# Fitting a helical minibinder to a mixed polar and hydrophobic surface

How do you cover a protein surface on which greasy side chains sit right beside charged ones? Burying the hydrocarbon is favorable, but taking water away from a charge is costly unless a partner replaces it. That is the problem posed by our target, a DNA polymerase III delta subunit-like C-terminal domain-containing protein from unclassified Actinomycetota.

Here is the target sequence, which may be one domain of the protein: MQPTSVAWRMARHVALVLEVRARQDRGESLSDVKSQMAEHPFVVQKAFETARDADPDQLEAVLRAIRDYEWEVKSGQIDPELGLDVLLTRL

And here is our starting minibinder, 88 residues long: QSIISIPELAKIAIKRFSSSSGGSKREKFKGFLEIITSLVEIELIEIILEVQRGKRAERRAKERGEPIRKLREFLRILLKMQEIVERN

Structure prediction before any mutation:
């Protein structure tokens, strides 16, 4: 449960970075994004900085890898703790 | 400098949780943990993206493995502390 909670939170934050990137691509400023998003301003600012150099295809690949990990754990194919280490090292 | 010493954060978390007398301080500490956890998770994503881009990948492969393991351990500690706060 705890390793999958880490993975689930990471997937949520990858999605946040992708949303911020989409807003950047539309020309929104950091101030605009902070005022419009529900997340804490410090978290939004960190995501904004990370999104600046991000490749959306790479972010989607990371999200997909996390979702595959969650499925492997749920289906009993991999130990949650070992699989999390493999996921983080692989990516 | 996005990587924070685990002993330092453990000390801060223990002190704040131990000195909490009720809901207001504990709720503020929970909010602090959630923010720090989110910042650490986004930092981990940033490191993964740097490795994928190949920027200094060969020179930093060993170095990036170590920060990832430390961040994972830190996330486990933060999530455990959040569970304790929620339970109490």
């Amino acid at each position: 449960m705890q390793p999958t909670s880490v993975a689930w939170r990471m997937a949520r934050h990858v999605a946040l970075v992708l949303e911020v990137r989409a807003r950047q691509d539309r020309g929104e400023s950091l101030s605009d994004v902070k005022s419009q998003m529900a997340e804490h301003p410090f978290v939004v600012q960190k995501a904004f900085e990370t999104a600046r150099d991000a490749d959306p295809d790479q972010l989607e690949a990371v999200l997909r890898a996390i979702r595959d990990y969650e499925w492997e754990v749920k289906s009993g194919q991999i130990d949650p703790e070992l699989g999390l280490d493999v996921l983080l090292t692989r990516l | 400098q996005s990587i924070i010493s685990i002993p330092e954060l453990a000390k801060i978390a223990i002190k704040r949780f131990s000195s909490s007398s009720g809901g207001s301080k504990r709720e503020k500490f929970k909010g602090f943990l959630e923010i720090i956890t989110s910042l650490v998770e986004i930092e981990l994503i940033e490191i993964i993206l740097e490795v994928q881009r190949g920027k200094r990948a060969e020179r930093r492969a060993k170095e990036r493995g170590e920060p990832i393991r430390k961040l994972r351990e830190f996330l486990r500690i933060l999530l455990k502390m959040q569970e304790i706060v929620e339970r109490n």

The binder meets the target with its second and third helices. Every structure and binding effect you will meet is computed, and none is measured in a laboratory. At each step, a script makes replacements in the best design so far, which we call the incumbent.

## Step 1: E46I/E83Q

On binder helix 2, Glu46 forms a salt bridge with target Lys46 and rests against Thr50. Binder Glu83, on helix 3, has no stable contact. Introduce E46I/E83Q and what you get is a decline in predicted binding. The variant cannot be placed reliably, but a plausible cause is that isoleucine offers the lysine no countercharge. We keep the starting design.

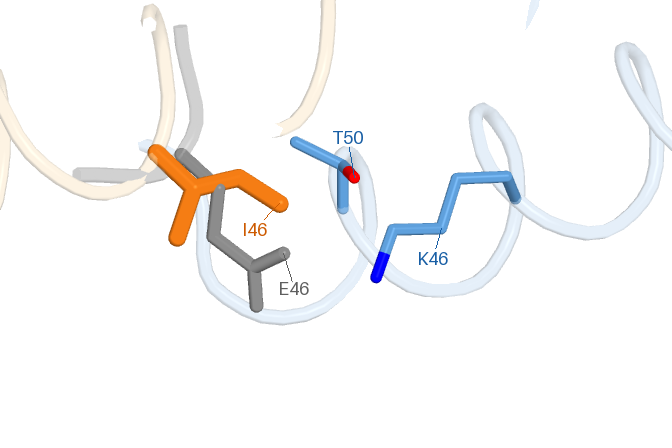
E46I beside target Lys46 and Thr50, with the old side chain gray, the new one orange and target residues blue. Each close-up shows one of several predicted models, with close polar atoms joined by dashes; a bond that most other predictions lack is treated as absent in the text.

## Step 2: S38I/Q52M/R72G

Binder Ser38 hydrogen-bonds to target His13, while Gln52 only grazes the target. On helix 3, Arg72 pairs with target Glu81 and Asp85 and leans on Leu84 and Leu88. What S38I/Q52M/R72G does to modelled binding is weaken it. No dependable complex emerges. Losing either the serine hydroxyl or the arginine charge could be responsible, and glycine may also loosen the helix.

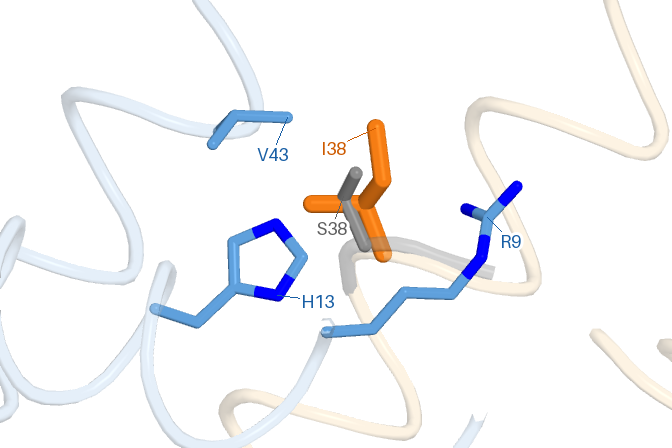
S38I with target Arg9, His13 and Val43.

## Step 3: E43T/L44D/L79V

Binder Glu43 also pairs with target Lys46, while binder Leu44 and Leu79 touch target Met10 and Val6, respectively. E43T/L44D/L79V is predicted to make a far looser binder than the incumbent. We have no trustworthy structure, but trading leucine for a carboxylate beside methionine looks costly, especially while giving up a salt bridge.

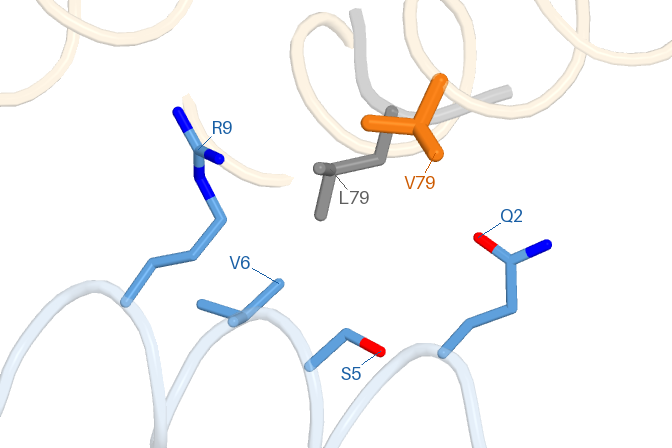
L79V, laid onto the earlier design's pose, near target Ser5, Val6 and Arg9.

## Step 4: I35Q/I42E/R72N

Binder Ile35 lies against target His40 and Phe42, and binder Ile42 nestles among target His13, Lys46, Ala47 and Thr50. Binder Arg72 holds its acidic partners. In the prediction, I35Q/I42E/R72N severely impairs binding, and the binder's placement becomes uncertain. Burying a charge at position 42 is a natural suspect, though all three replacements alter contact residues.

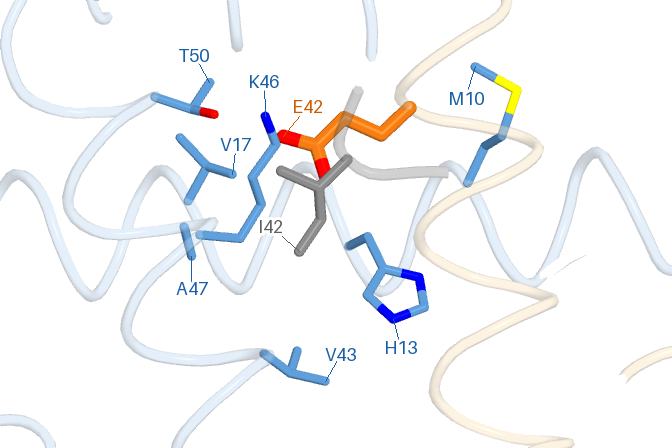
I42E, overlaid on the earlier design's pose, among target His13, Lys46, Ala47 and Thr50.

## Step 5: L39S

Leu39, on binder helix 2, presses against target Val43 and Lys46. Introduce L39S and you get a drop in computed binding. There is no reliable geometry to inspect, but this replacement stands alone. Serine is probably too short and polar to cover the valine and the lysine's hydrocarbon stem. The starting design remains the incumbent.

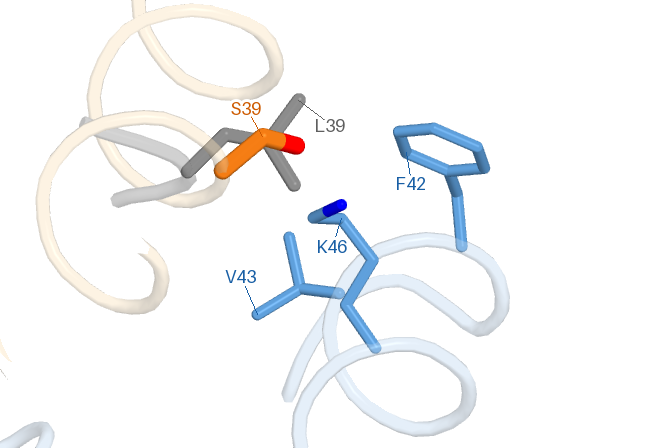
L39S with target Phe42, Val43 and Lys46.

## Step 6: I12E/E41M

Ile12, on binder helix 1, makes no lasting contact. Glu41, on helix 2, forms a salt bridge with target Arg9 and a hydrogen bond with His13. What I12E/E41M does to predicted binding is strengthen it, so both replacements carry forward.

Met41 gives up those polar bonds but still lies against target Arg9 and His13, and now reaches Met10. Binder Glu12 brushes target Phe42, and binder Gln82 gains a hydrogen bond to target Arg9. A flexible nonpolar chain may suit this spot better than a partly buried charge, although we cannot separate the two replacements.

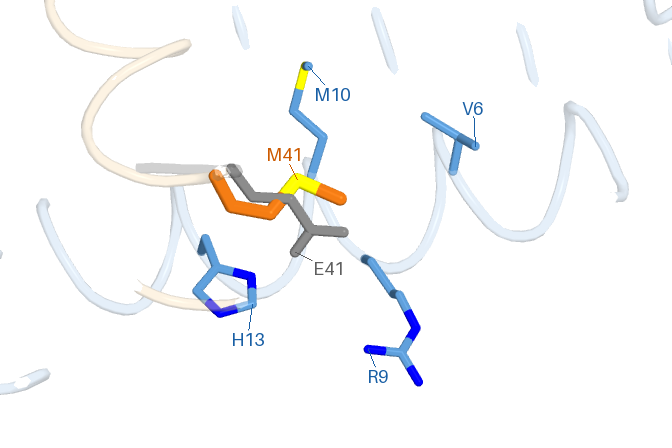
E41M with target Val6, Arg9, Met10 and His13.

## Step 7: A61K/L78Y

Neither Ala61 nor Leu78, both on binder helix 3, steadily touches the target. A61K/L78Y is expected to make a tighter binder than the incumbent, and we adopt the pair.

Lys61 stays uninvolved, while Tyr78 reaches target Val6, suggesting that the larger ring extends the interface. Elsewhere, binder Ile6 meets target Lys46, binder Ile48 meets target Met10, and binder Lys55 bonds to the backbone of target Thr89. Some contacts go, including the new Gln82 bond, so the gain may reflect a broader adjustment.

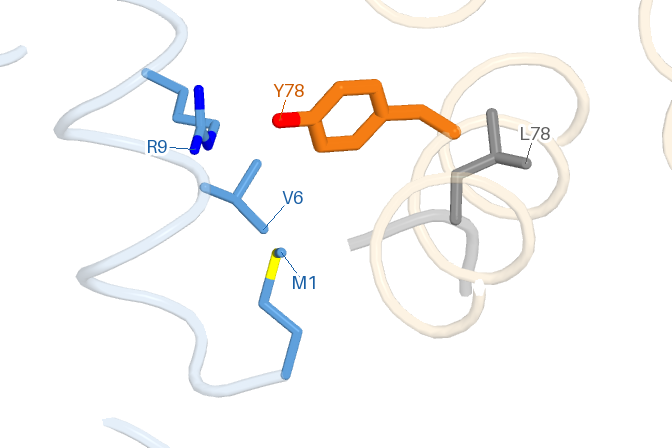
L78Y near target Met1, Val6 and Arg9, with the old binder laid onto the new pose.

## Step 8: R64I/R72L

Binder Arg64 has no regular partner, and Arg72 at this point bridges to target Asp85. By the calculation, R64I/R72L impairs binding, so the incumbent stays. Leu72 finds target Leu88, but that hydrophobic contact apparently does not repay the missing salt bridge. Binder Ile35 also loses touch with target Phe42.

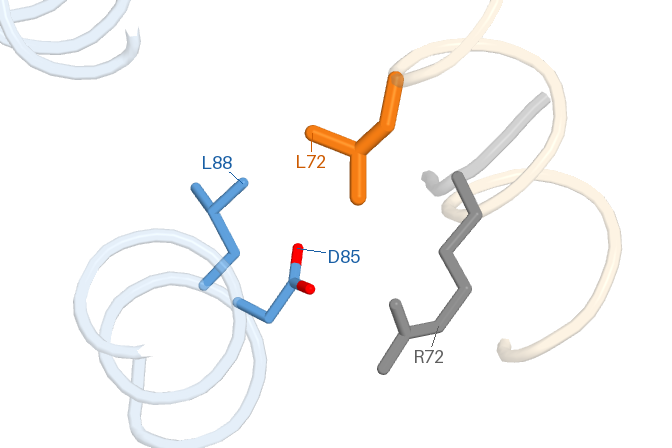
R72L with target Asp85 and Leu88.

## Step 9: E43K/R53Q/K55R

Along binder helix 2, Glu43 pairs with target Lys46, Arg53 skims target Gln58, and Lys55 bonds to the target backbone at Thr89 and Leu91. Introduce E43K/R53Q/K55R and what you get is weaker modelled binding.

Arg55 adds a backbone bond to target Arg90, and Gln53 remains marginal. Lys43, however, loses the salt bridge and puts a positive charge near the target's lysine, which may outweigh the added bond. We keep none of these.

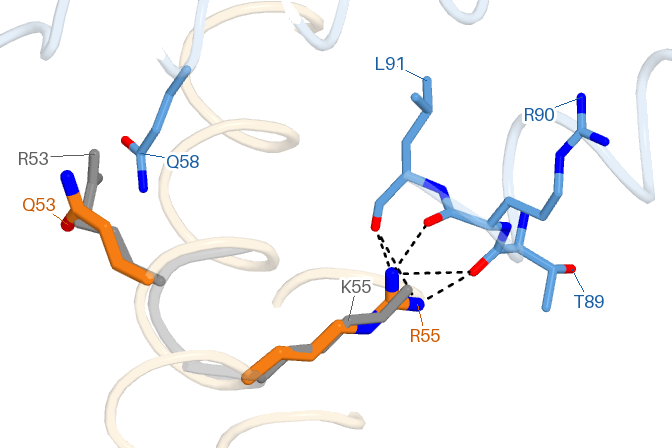
K55R and R53Q with target Gln58, Thr89, Arg90 and Leu91.

## Step 10: L49H/R72K

Binder Leu49 sits against target Gln58 and Leu59, while binder Arg72 pairs with target Asp85. What L49H/R72K does to computed binding is reduce it. His49 retains the leucine's neighbors, adds target Ala54 and hydrogen-bonds to Gln58, but Lys72 makes no consistent contact. Perhaps lysine lacks the necessary reach, or histidine is costly to bury. The incumbent holds.

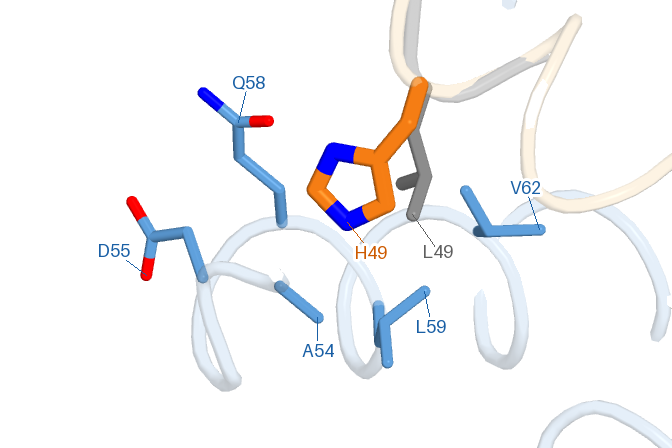
L49H with target Ala54, Gln58 and Leu59.

## Step 11: S38W/L49F

Binder Ser38 bonds to target His13 and touches Val43; binder Leu49 still covers target Gln58 and Leu59. S38W/L49F makes the design, relative to the incumbent, a far looser binder in the prediction. No convincing arrangement is found. The bulky rings may keep helix 2 from seating, particularly tryptophan in a space that held serine.

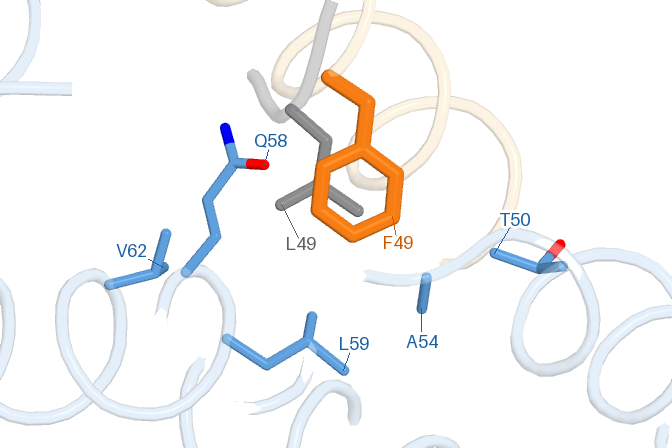
L49F with target Thr50, Ala54, Gln58, Leu59 and Val62.

## Step 12: E46Q

Binder Glu46 now has both a salt bridge to target Lys46 and a hydrogen bond to Thr50. E46Q is predicted to impair binding, so we retain glutamate.

Gln46 hydrogen-bonds to both partners with nearly the same shape, which points to the charge as what matters, in keeping with E46I earlier. Binder Ile48 also loses target Met10, and binder Gln52 loses its bond to target Gln58.

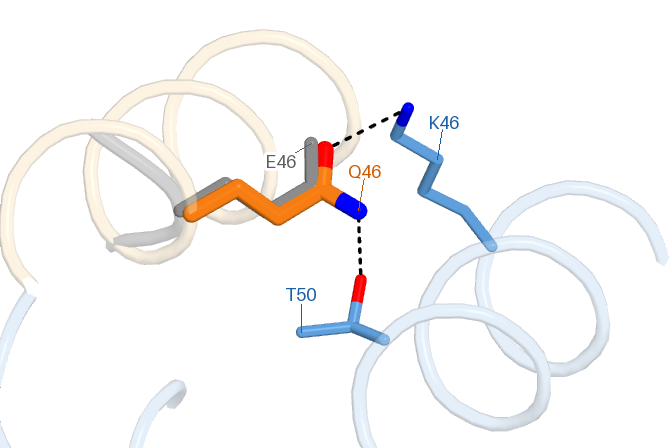
E46Q with target Lys46 and Thr50.

## Step 13: S2E/I3S/Q52R

Ser2 and Ile3 lie in the binder's opening loop, without settled target contacts. Binder Gln52 bonds to target Gln58 and touches Leu91. Introduce S2E/I3S/Q52R and what you get is an improvement in predicted binding. All three join the incumbent.

Arg52 preserves those contacts and adds target Val62, plausibly through its longer hydrocarbon stem. Binder Leu79 picks up target Leu84, while binder Lys55 releases target Thr89. The loop replacements could also contribute.

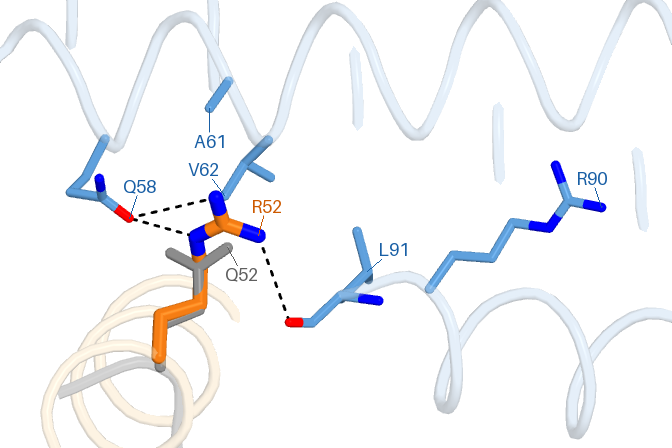
Q52R with target Gln58, Val62 and Leu91.

## Step 14: E43A/E46D/L49Q

Binder Glu43 and Glu46 both pair with target Lys46, and binder Leu49 rests on target Gln58 and Leu59. What E43A/E46D/L49Q does to modelled binding is weaken it, and we set it aside.

Ala43 hardly reaches the lysine. Asp46 keeps its salt bridge but loses the hydrogen bond to target Thr50. Gln49 touches target Ala54 and Leu59 and bonds to the backbone of Asp55. Reduced charge pairing and lost packing at binder Ile35, Met41 and Ile48 may together explain the decline.

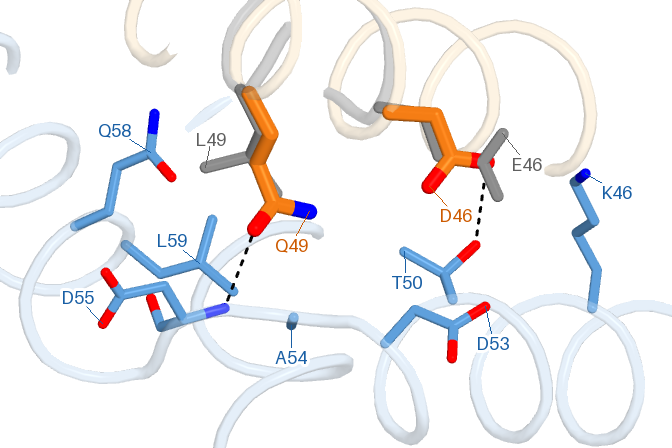
L49Q and E46D with target Lys46, Thr50, Ala54, Asp55 and Leu59.

## Step 15: I36V

Ile36 belongs to binder helix 2 but has no persistent contact with the target. I36V is predicted to make a far tighter binder, and this becomes the incumbent.

Val36 does not engage the target either, and binder Glu46 even loses its hydrogen bond to target Thr50. The contacts do not explain this result. An effect on the binder's own packing is possible, but that is conjecture.

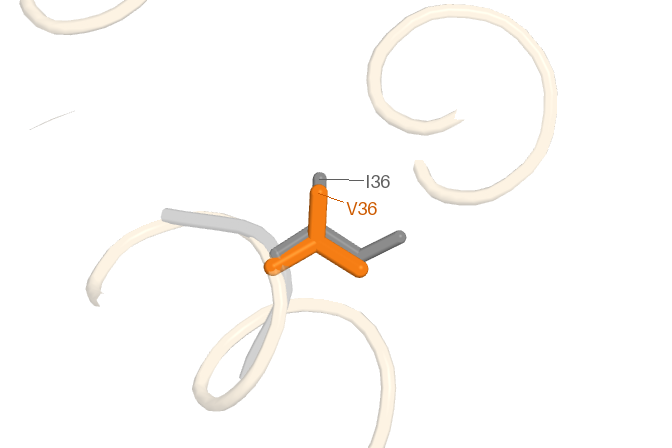
I36V, with no target residue close enough to be drawn.

## Step 16: L49T/Y78D

Binder Leu49 contacts target Gln58 and Leu59, and binder Tyr78 now covers target Met1 and Val6. In the calculation, L49T/Y78D greatly impairs binding, so neither is kept.

Thr49 holds only Leu59, Asp78 disengages, and the binder shifts on the target. Binder Arg53 gains a backbone bond to target Asp53, but binder Arg52 loses its bond to target Gln58. Shrinking two packing side chains probably removes support from both contact helices.

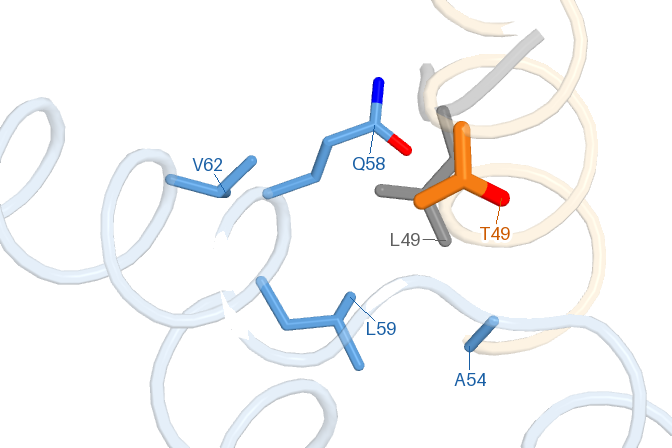
L49T with target Ala54, Gln58, Leu59 and Val62.

## What this target wants

The best design is the incumbent from step 15, carrying S2E/I3S/I12E/I36V/E41M/Q52R/A61K/L78Y, and its predicted binding is far better than that of the start.

Here is its sequence: QESISIPELAKEAIKRFSSSSGGSKREKFKGFLEIVTSLVMIELIEIILEVRRGKRAERRKKERGEPIRKLREFLRIYLKMQEIVERN

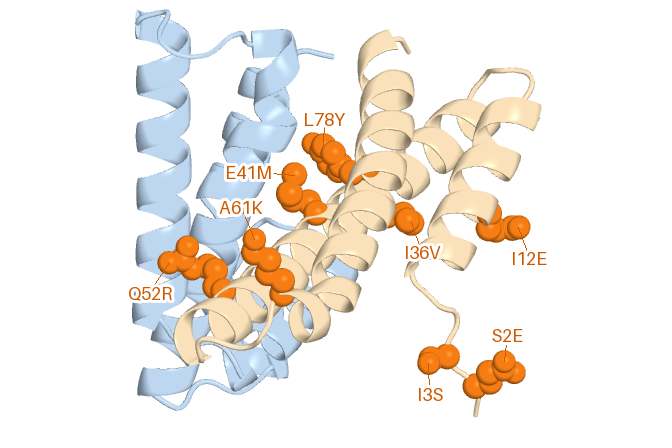
The final complex, with the target pale blue, the binder pale orange and side chains that differ from the start as orange spheres.

The predictions favor a nonpolar ridge along binder helix 2: Ile35, Leu39, Met41, Ile42, Ile45, Ile48 and Leu49, with a small Ser38 bonding to target His13. Beside it, they favor glutamates at 43 and 46 facing target Lys46, and long basic side chains at 52 and 55 reaching toward target Gln58 and Leu91. On helix 3, they favor Arg72 opposite target Asp85, leucines over target Leu84 and Leu88, and Tyr78 against target Met1 and Val6.

Single replacements give the clearest predicted preferences: leucine over serine at binder position 39, glutamate over glutamine at 46, and valine over isoleucine at 36, outside the contact surface. The rest is inferred from grouped replacements and modelled contacts. With that caution, the predictions argue against putting acids into the ridge, adding bulk at 38, replacing Leu49 or Arg72, and giving up the salt bridges to target Lys46, even when new hydrogen bonds appear in exchange.